# Shaping a nanobody interface against THEM4

The target is acyl-coenzyme A thioesterase THEM4.

Target sequence: MENPFGFQVKPEIKNGGEFVYIECTPAEHLQGWANILHGGILSTLLDEAITYVGISTFNQPAVTAQLEVRFRNPAPTCVKLHVCAERIKVSKRLVEAKAAVTLGDGTLIATGTGKVMPVSESFAPKSP

Starting nanobody (numbered sequentially, with no antibody scheme): QVQLVESGGGLVQAGGSLRLSCAASRSMDRIWVIGWYRQAPGKQRELVADITSGGNTDYADSVKGRFTIARDNAKNTAYLQMNSLKPEDTAVYYCNALEPGSGGEALWGQGTQVTVSS

Structure prediction before any mutation:
Amino acid sequence: MENPFGFQVKPEIKNGGEFVYIECTPAEHLQGWANILHGGILSTLLDEAITYVGISTFNQPAVTAQLEVRFRNPAPTCVKLHVCAERIKVSKRLVEAKAAVTLGDGTLIATGTGKVMPVSESFAPKSP
Amino acid sequence: QVQLVESGGGLVQAGGSLRLSCAASRSMDRIWVIGWYRQAPGKQRELVADITSGGNTDYADSVKGRFTIARDNAKNTAYLQMNSLKPEDTAVYYCNALEPGSGGEALWGQGTQVTVSS
């Protein structure tokens, strides 16, 4: 899990990772166009929420193996965003989750789906 | 699904106070964010205040220092205390909620009228 842009993300998690919530107010410098939030930031927010679903579900470090993002509406900078993720499917070594970024009024900004895998010493390469 | 019922609106003189209530039909601790928005005639709906399940609050600049949002999870209710009311605060006030599993969609109450006379 990463915090690539210096904002502090404190997720709220329910039901062992079934639901994750993050809020974030991206600063003005994260714009791509005049006061419009860069799409990469939206992708990072979706990834963070989805990865937390996996981390909480496995109760150990996990990494995103796949992320698919769709941009629905532009998001202004300096406005609070809501990121909601939920668990779709759980298997022994894979969690699938989806997430959405919205404004406080419910305006849909972006959606994502992802696949998250646990990271453990048993999955580390055995050789040099 | 959760239902939200606003109450506490009415007519008040400038400088007065009102407390709005937003009662939720389900446990409040299952709601990520509950917020108050207002819409005056001919204007866009705007955020007034919101509060997360973790207790973080946010306020519009126009109401900072005058309005206070709180949630009472035991009573499944969020409150907006509005002090030092001004005619500019006249609007229909709506609460909304974001709950787990909604896909990011907000659920809205039907609104309560606040009218501040000079």
């Amino acid at each position: 899990m990463e915090n690539p842009f210096g904002f502090q993300v404190k997720p709220e998690i329910k039901n062992g990772g079934e639901f994750v919530y993050i809020e974030c107010t991206p600063a003005e410098h994260l714009q791509g166009w005049a006061n419009i939030l860069h799409g990469g930031i939206l992708s990072t927010l979706l990834d963070e929420a989805i990865t937390y679903v996996g981390i909480s579900t496995f109760n150990q470090p996990a990494v995103t193996a796949q992320l698919e993002v769709r941009f629905r509406n532009p998001a202004p900078t300096c406005v609070k965003l809501h990121v909601c993720a939920e668990r779709i499917k759980v298997s022994k070594r894979l969690v699938e989750a989806k997430a959405a970024v919205t404004l406080g009024d419910g305006t849909l900004i972006a959606t994502g789906t992802g696949k998250v895998m646990p990271v453990s010493e048993s999955f580390a390469p055995k050789s040099p | 699904q959760v239902q939200l019922v606003e109450s506490g609106g009415g007519l008040v003189q400038a400088g007065g106070s009102l407390r709005l209530s937003c009662a939720a039909s389900r446990s409040m601790d299952r709601i990520w964010v509950i917020g108050w928005y207002r819409q005056a005639p001919g204007k866009q709906r705007e955020l007034v205040a919101d509060i997360t399940s973790g207790g973080n609050t946010d306020y519009a600049d126009s109401v900072k220092g005058r309005f206070t949002i709180a949630r009472d999870n035991a009573k499944n209710t969020a409150y907006l205390q509005m002090n030092s009311l001004k005619p500019e605060d006249t609007a229909v006030y709506y609460c909304n909620a974001l709950e787990p599993g909604s896909g990011g969609e907000a659920l809205w109450g039907q609104g309560t009228q606040v009218t501040v006379s000079s």

Every structure and outcome described here comes from a computational prediction, and none has been measured.

## The hydrophobic center

The first step changes the binder's CDR3 with L98M, and the modelled interaction gets weaker. In the starting design, Leu98 rests against the target's Tyr21, His82 and Cys84, a patch of strand residues with fairly nonpolar surfaces. With methionine, the binder can no longer be placed with confidence. Both side chains are hydrophobic, so the likely issue is shape: branched leucine may fill this spot better than a longer, more flexible chain. The starting design remains the incumbent, the best design so far and the basis for the next step.

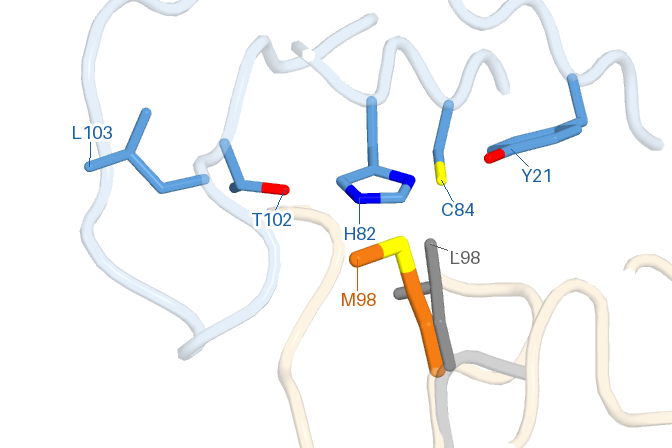
L98M, with the old side chain in gray, the new one in orange, and target residues including Tyr21, His82 and Cys84 in blue. In every panel, a dashed line is a polar contact in that particular model; only those that persist from model to model count as bonds in the text.

Next comes V33L in CDR1, which is strongly disfavored by the calculation. Binder Val33 shares the target's Tyr21 and His82 with Leu98, and the leucine variant yields no reliable binding geometry. Leucine adds a carbon and moves the branch point outward, which may be more than this space accepts. Val33 stays.

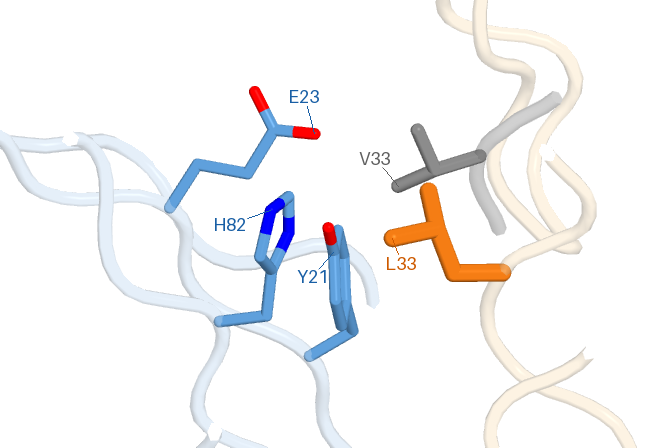
V33L beside target Tyr21, Glu23 and His82.

The third step pairs W32M in CDR1 with S53N in CDR2, and predicted binding is sharply reduced. The binder's Trp32 spreads across target Glu12, Lys14, Phe19, Val20 and Tyr21, while its Ser53 hydrogen-bonds to Glu12. The double variant has no trustworthy pose. Losing the broad aromatic face is a plausible cause, but so is disturbing the hydrogen bond, and this step cannot separate them. Neither change is kept.

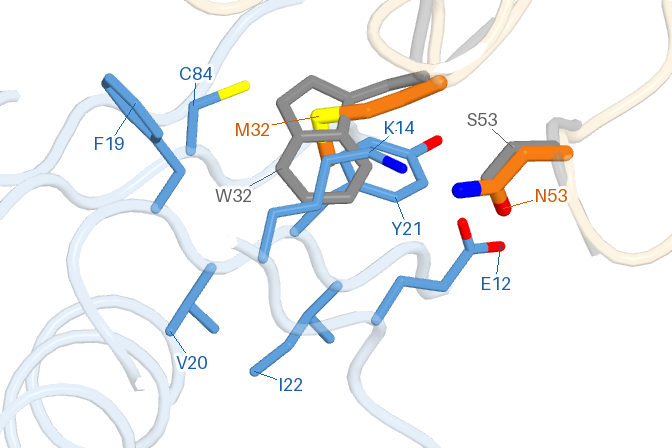
W32M and S53N, with the variant laid onto the earlier design's pose, near target Glu12, Lys14, Phe19 and Tyr21.

## CDR3 and the target's Gly104 to Gly106 loop

A106V, in CDR3, is predicted to boost binding. Binder Ala106 only grazes the target loop formed by Gly104, Asp105 and Gly106, whereas valine settles against target Gly106. Glycine leaves its backbone exposed, and valine's extra methyl groups probably close a small gap over that surface. The Val106 design becomes the incumbent.

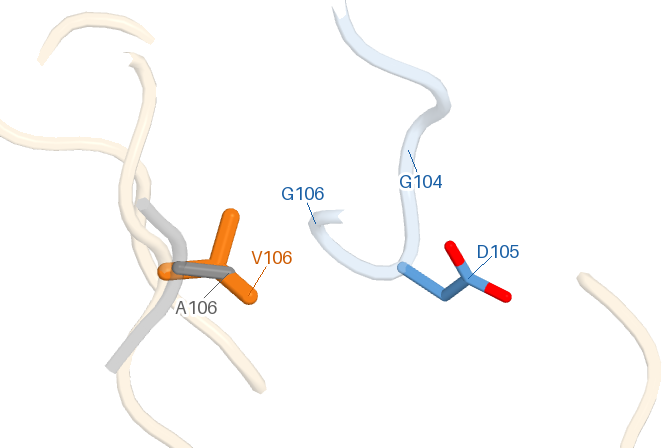
A106V next to target Gly104, Asp105 and Gly106.

At the same binder position, V106Q makes the modelled interaction much weaker. Glutamine still lies against target Gly106 and even donates a hydrogen bond to the backbone of target Gly104. However, the binder's Asn96 loses its own bond to that backbone, and its Val33 loses contact with target His82. Glutamine may be competing with Asn96 and nudging the binder out of place, which shows why a new hydrogen bond has to be weighed against what disappears around it. Valine is retained.

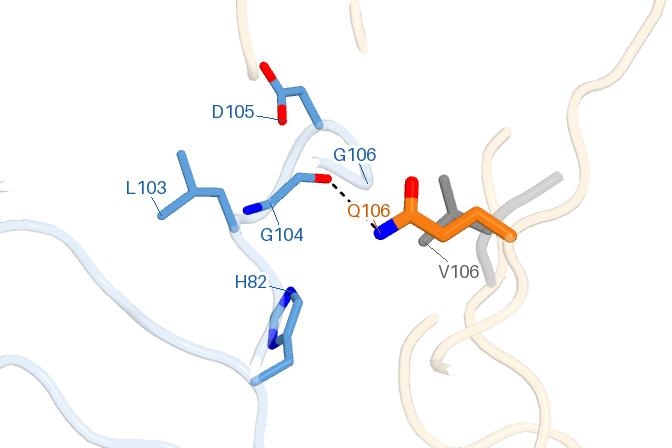
V106Q with target His82 and the stretch from Leu103 to Gly106.

## CDR1 and the tip of CDR3

Back in CDR1, W32F is favored by the calculation. In the incumbent, Trp32 reaches target Ile13 as well as Glu12, Lys14, Phe19, Val20 and Tyr21. Phenylalanine gives up Ile13 but holds the rest, and the binder's Pro100 gains contact with target Lys14. A smaller aromatic ring seems sufficient to cover the patch, and it may let CDR3 sit closer. Phe32 joins Val106 in the incumbent.

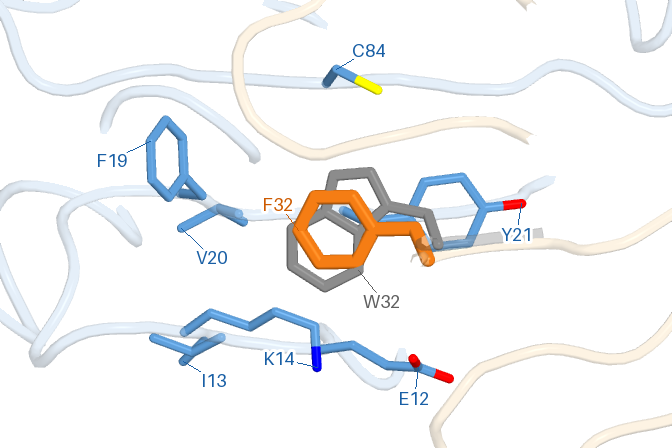
W32F among target Glu12, Ile13, Lys14, Phe19, Val20 and Tyr21.

With G103E in CDR3, predicted binding falls steeply. Binder Gly103 makes only glancing contact with target Ala100. Glutamate brushes target Arg72, Ala100 and Leu108 without forming a salt bridge to the arginine, and the contact between binder Pro100 and target Lys14 disappears. The loop may need glycine's backbone freedom here, and the added charge appears to earn little in return. The change is dropped.

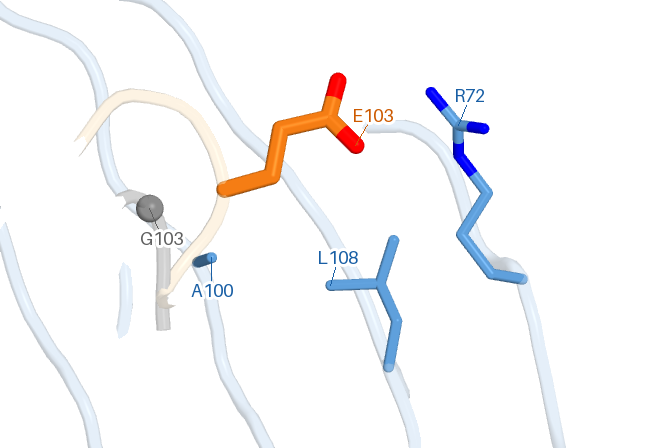
G103E near target Arg72, Ala100 and Leu108.

The next step, F32I, is predicted to diminish binding greatly. Of the target surface that phenylalanine covers, isoleucine retains only Tyr21. The effect spreads: binder Ser53 loses its backbone hydrogen bond to target Glu12, while binder Leu98 and Pro100 come away from target Cys84 and Lys14, respectively. A new hydrogen bond from binder Trp108 to the backbone of target Asp105 does not compensate. Hydrophobicity alone seems insufficient at position 32, where a flat ring can span much more of the surface. Phe32 stays.

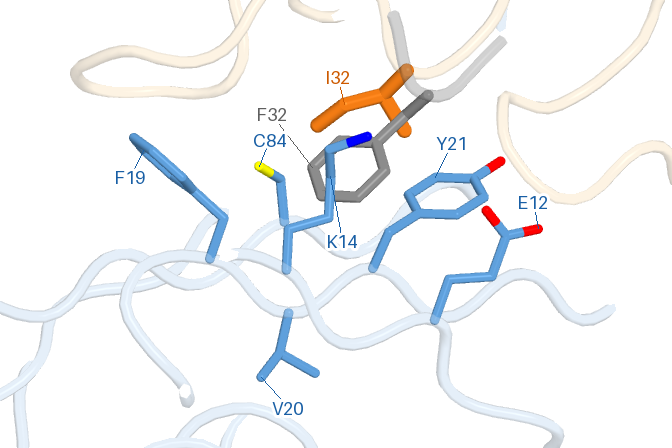
F32I with target Glu12, Lys14, Phe19, Tyr21 and Cys84.

## The CDR2 salt bridges and CDR3

Combining D58Y in CDR2 with G104L in CDR3 is heavily disfavored. Binder Asp58 forms a salt bridge with target Lys80, and the binder's Gly104 just skims target Cys84, Thr102 and Gly106. After the changes, the prediction does not settle on a dependable complex. Tyrosine removes a complementary charge, and leucine adds bulk where there may be no room. Either could be responsible, and both are discarded.

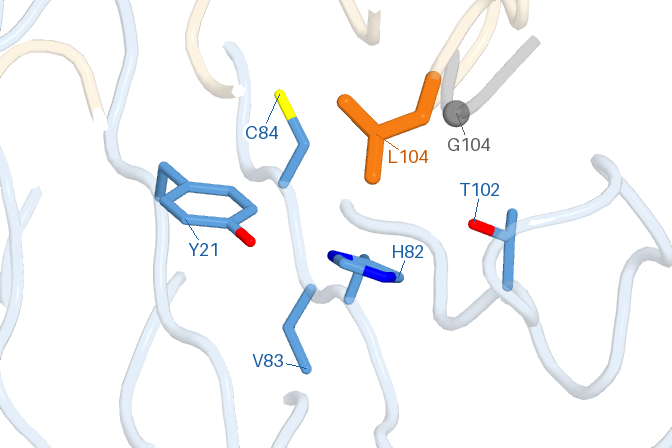
The binder's G104L change near target Tyr21, His82, Cys84 and Thr102.

Another pair follows, D50V in CDR2 and L98K in CDR3, and the modelled interaction gets far weaker. Binder Asp50 is the other salt-bridge partner of target Lys80, and Leu98 covers the target's Tyr21, His82 and Cys84. Again the binder's placement is uncertain. The variant removes a charge that has a partner and introduces one at a mostly nonpolar patch. Both look costly, though their shares are unknown. The incumbent stands.

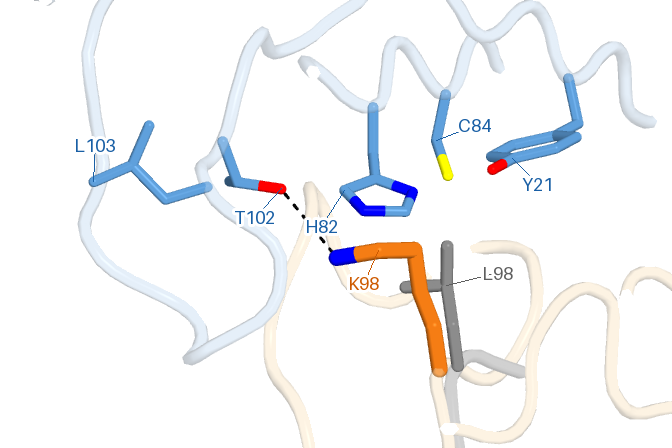
L98K facing target Tyr21, His82 and Cys84.

## Around the target's Phe19 and Lys14

G101I, in CDR3, substantially reduces predicted binding. Binder Gly101 lies at the fringe of target Phe19 and Glu86, and isoleucine keeps only a faint contact with Glu86. Elsewhere, binder Phe32 picks up target Cys84 and binder Tyr37 picks up target Gly104, while Pro100 loses target Lys14. These mixed shifts do not explain so large a drop, although a β-branched residue may distort a turn that glycine makes easily. Gly101 is kept.

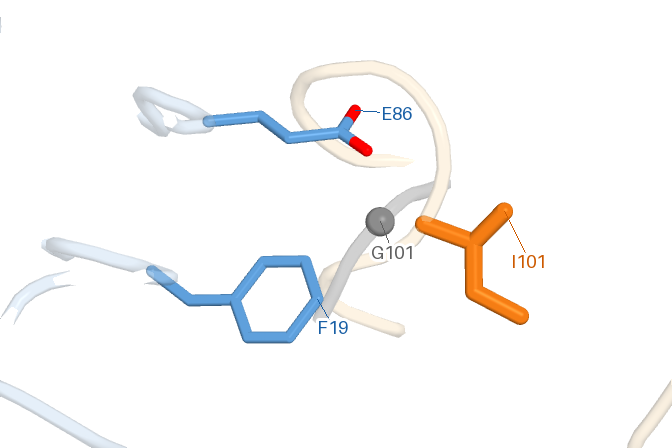
G101I alongside target Phe19 and Glu86.

The following step makes F32W and P100M together, and predicted binding is improved. The restored tryptophan regains target Ile13, methionine takes over proline's contacts with target Lys14 and Phe19, and binder Tyr37 gains packing against target Gly104. This variant becomes the incumbent.

It differs from the earlier Trp32/Val106 design only by P100M, and it outranks the Phe32 design that displaced that one. Methionine is therefore favored over proline when Trp32 is present, perhaps because its flexible chain fits more closely against the Phe19 ring and the aliphatic stem of Lys14. Whether tryptophan or phenylalanine is the better partner for Met100 is untested.

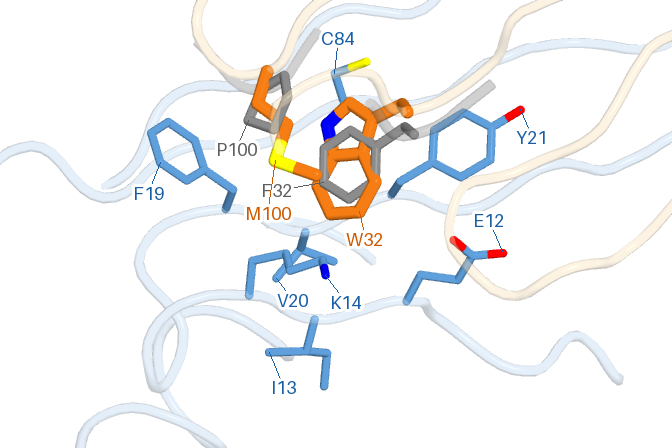
F32W and P100M with target Glu12, Ile13, Lys14, Phe19 and Tyr21.

## Along the CDR3 contact surface

Changing the binder with G104S and V106L is predicted to diminish binding markedly. Its Gly104 lightly touches target Thr102 and Gly106, whereas serine finds no consistent partner. Leucine at binder position 106 keeps target Gly106 and extends to Asp105, so lost packing is not an obvious explanation. Serine may restrict the loop, or leucine may be too long for the space that valine fills. Neither is tested alone, and neither is carried forward.

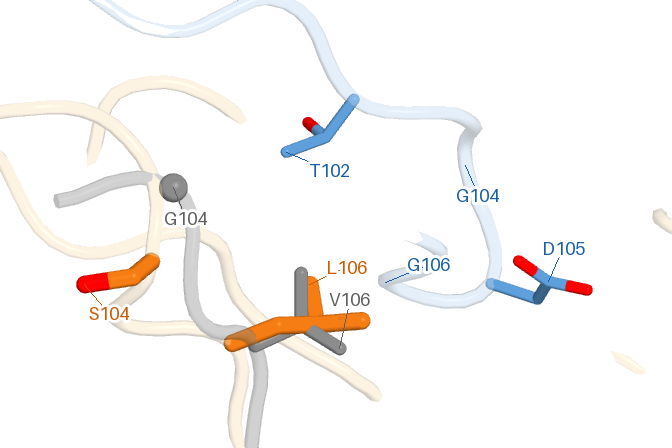
The binder's V106L and G104S changes beside target Thr102, Gly104, Asp105 and Gly106.

The calculation strongly disfavors the next change, L98D. Leucine's contacts with target Tyr21, His82 and Cys84 give way to a complex that cannot be modelled reliably. Aspartate is shorter and charged, and burying it would mean stripping away water with no clear compensation. Together with L98M, this suggests that the site needs both nonpolar character and a particular shape. The variant containing L98K fits that reading too. Leu98 remains.

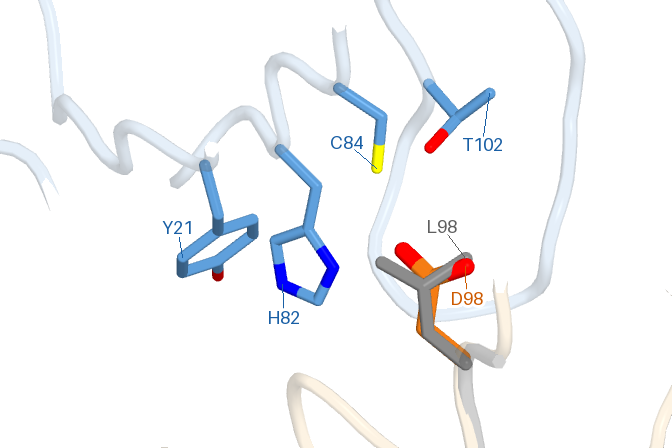
L98D, with the variant superimposed on the earlier design's pose, near target Tyr21, His82, Cys84 and Thr102.

With M100Y, the modelled interaction becomes much weaker. Tyrosine lies against target Lys14 and Phe19 just as methionine does, so the contacts alone do not account for the result. One possibility is that a wide ring with a polar hydroxyl fits poorly in a space that accepts compact proline and pliable methionine. Met100 is retained.

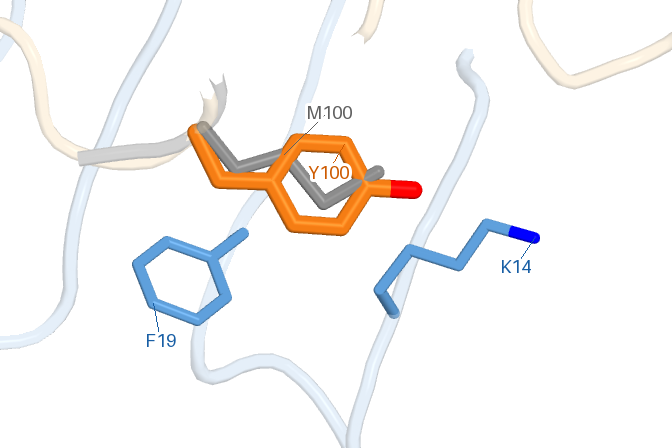
M100Y against target Lys14 and Phe19.

## CDR2 and the target's Glu12

G54A, in CDR2, leaves predicted binding essentially unchanged. Binder Gly54 hydrogen-bonds to target Glu12 through its backbone. Alanine preserves that bond and adds some packing against the same glutamate. The useful interaction appears to belong to the main chain, with a methyl group tolerated but bringing no clear benefit. The incumbent keeps glycine.

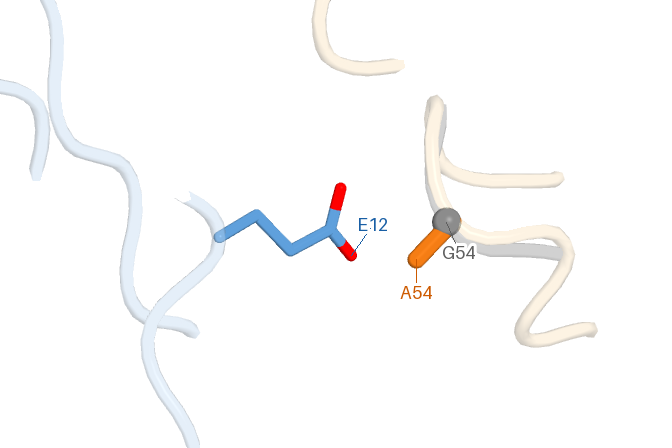
G54A next to target Glu12.

## The interface as a whole

The best design overall carries P100M and A106V, with position 32 back at its original tryptophan. Its predicted binding is greatly improved over the start, and its interface is modelled with confidence.

Final sequence: QVQLVESGGGLVQAGGSLRLSCAASRSMDRIWVIGWYRQAPGKQRELVADITSGGNTDYADSVKGRFTIARDNAKNTAYLQMNSLKPEDTAVYYCNALEMGSGGEVLWGQGTQVTVSS

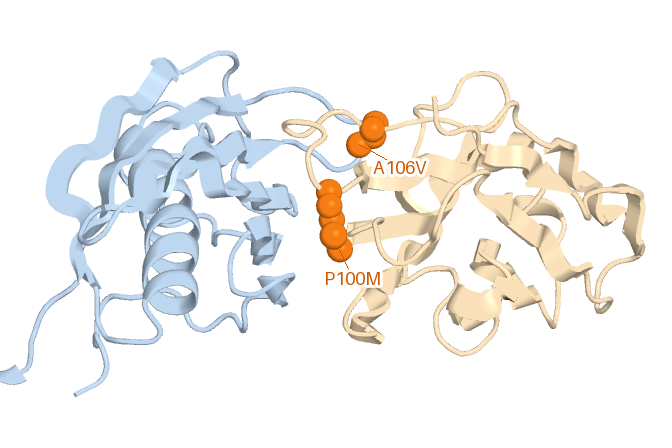
The whole final complex, with the target in pale blue, the binder in pale orange, and the changed side chains Met100 and Val106 as orange spheres.

The predictions favor a binder that covers THEM4's exposed strands with closely fitted nonpolar side chains. That means an aromatic ring at binder position 32, either tryptophan or phenylalanine, over the target surface around Lys14, Phe19 and Tyr21. Beside it, binder Val33 and Leu98 fit against target Tyr21 and His82. Methionine is the preferred residue of those tried at position 100, against target Lys14 and Phe19, and compact valine is preferred at 106, against target Gly106.

Polar contacts surround this center in the favored model, although most are not tested individually. Binder Thr52, Ser53 and Gly54 hydrogen-bond to target Glu12, and binder Asp50 and Asp58 pair with target Lys80. The binder's Tyr37 and Asn96 bond to the backbone of target Gly104, while its Trp108 rests on target Asp105.

The calculations argue against charge at binder position 98, a nonaromatic residue at 32, tyrosine at 100 and glutamine at 106. Even the conservative swaps at 33 and 98 reduce predicted binding. The predictions also favor leaving the CDR3 glycines alone, with direct evidence at 101 and 103 and only paired changes at 104.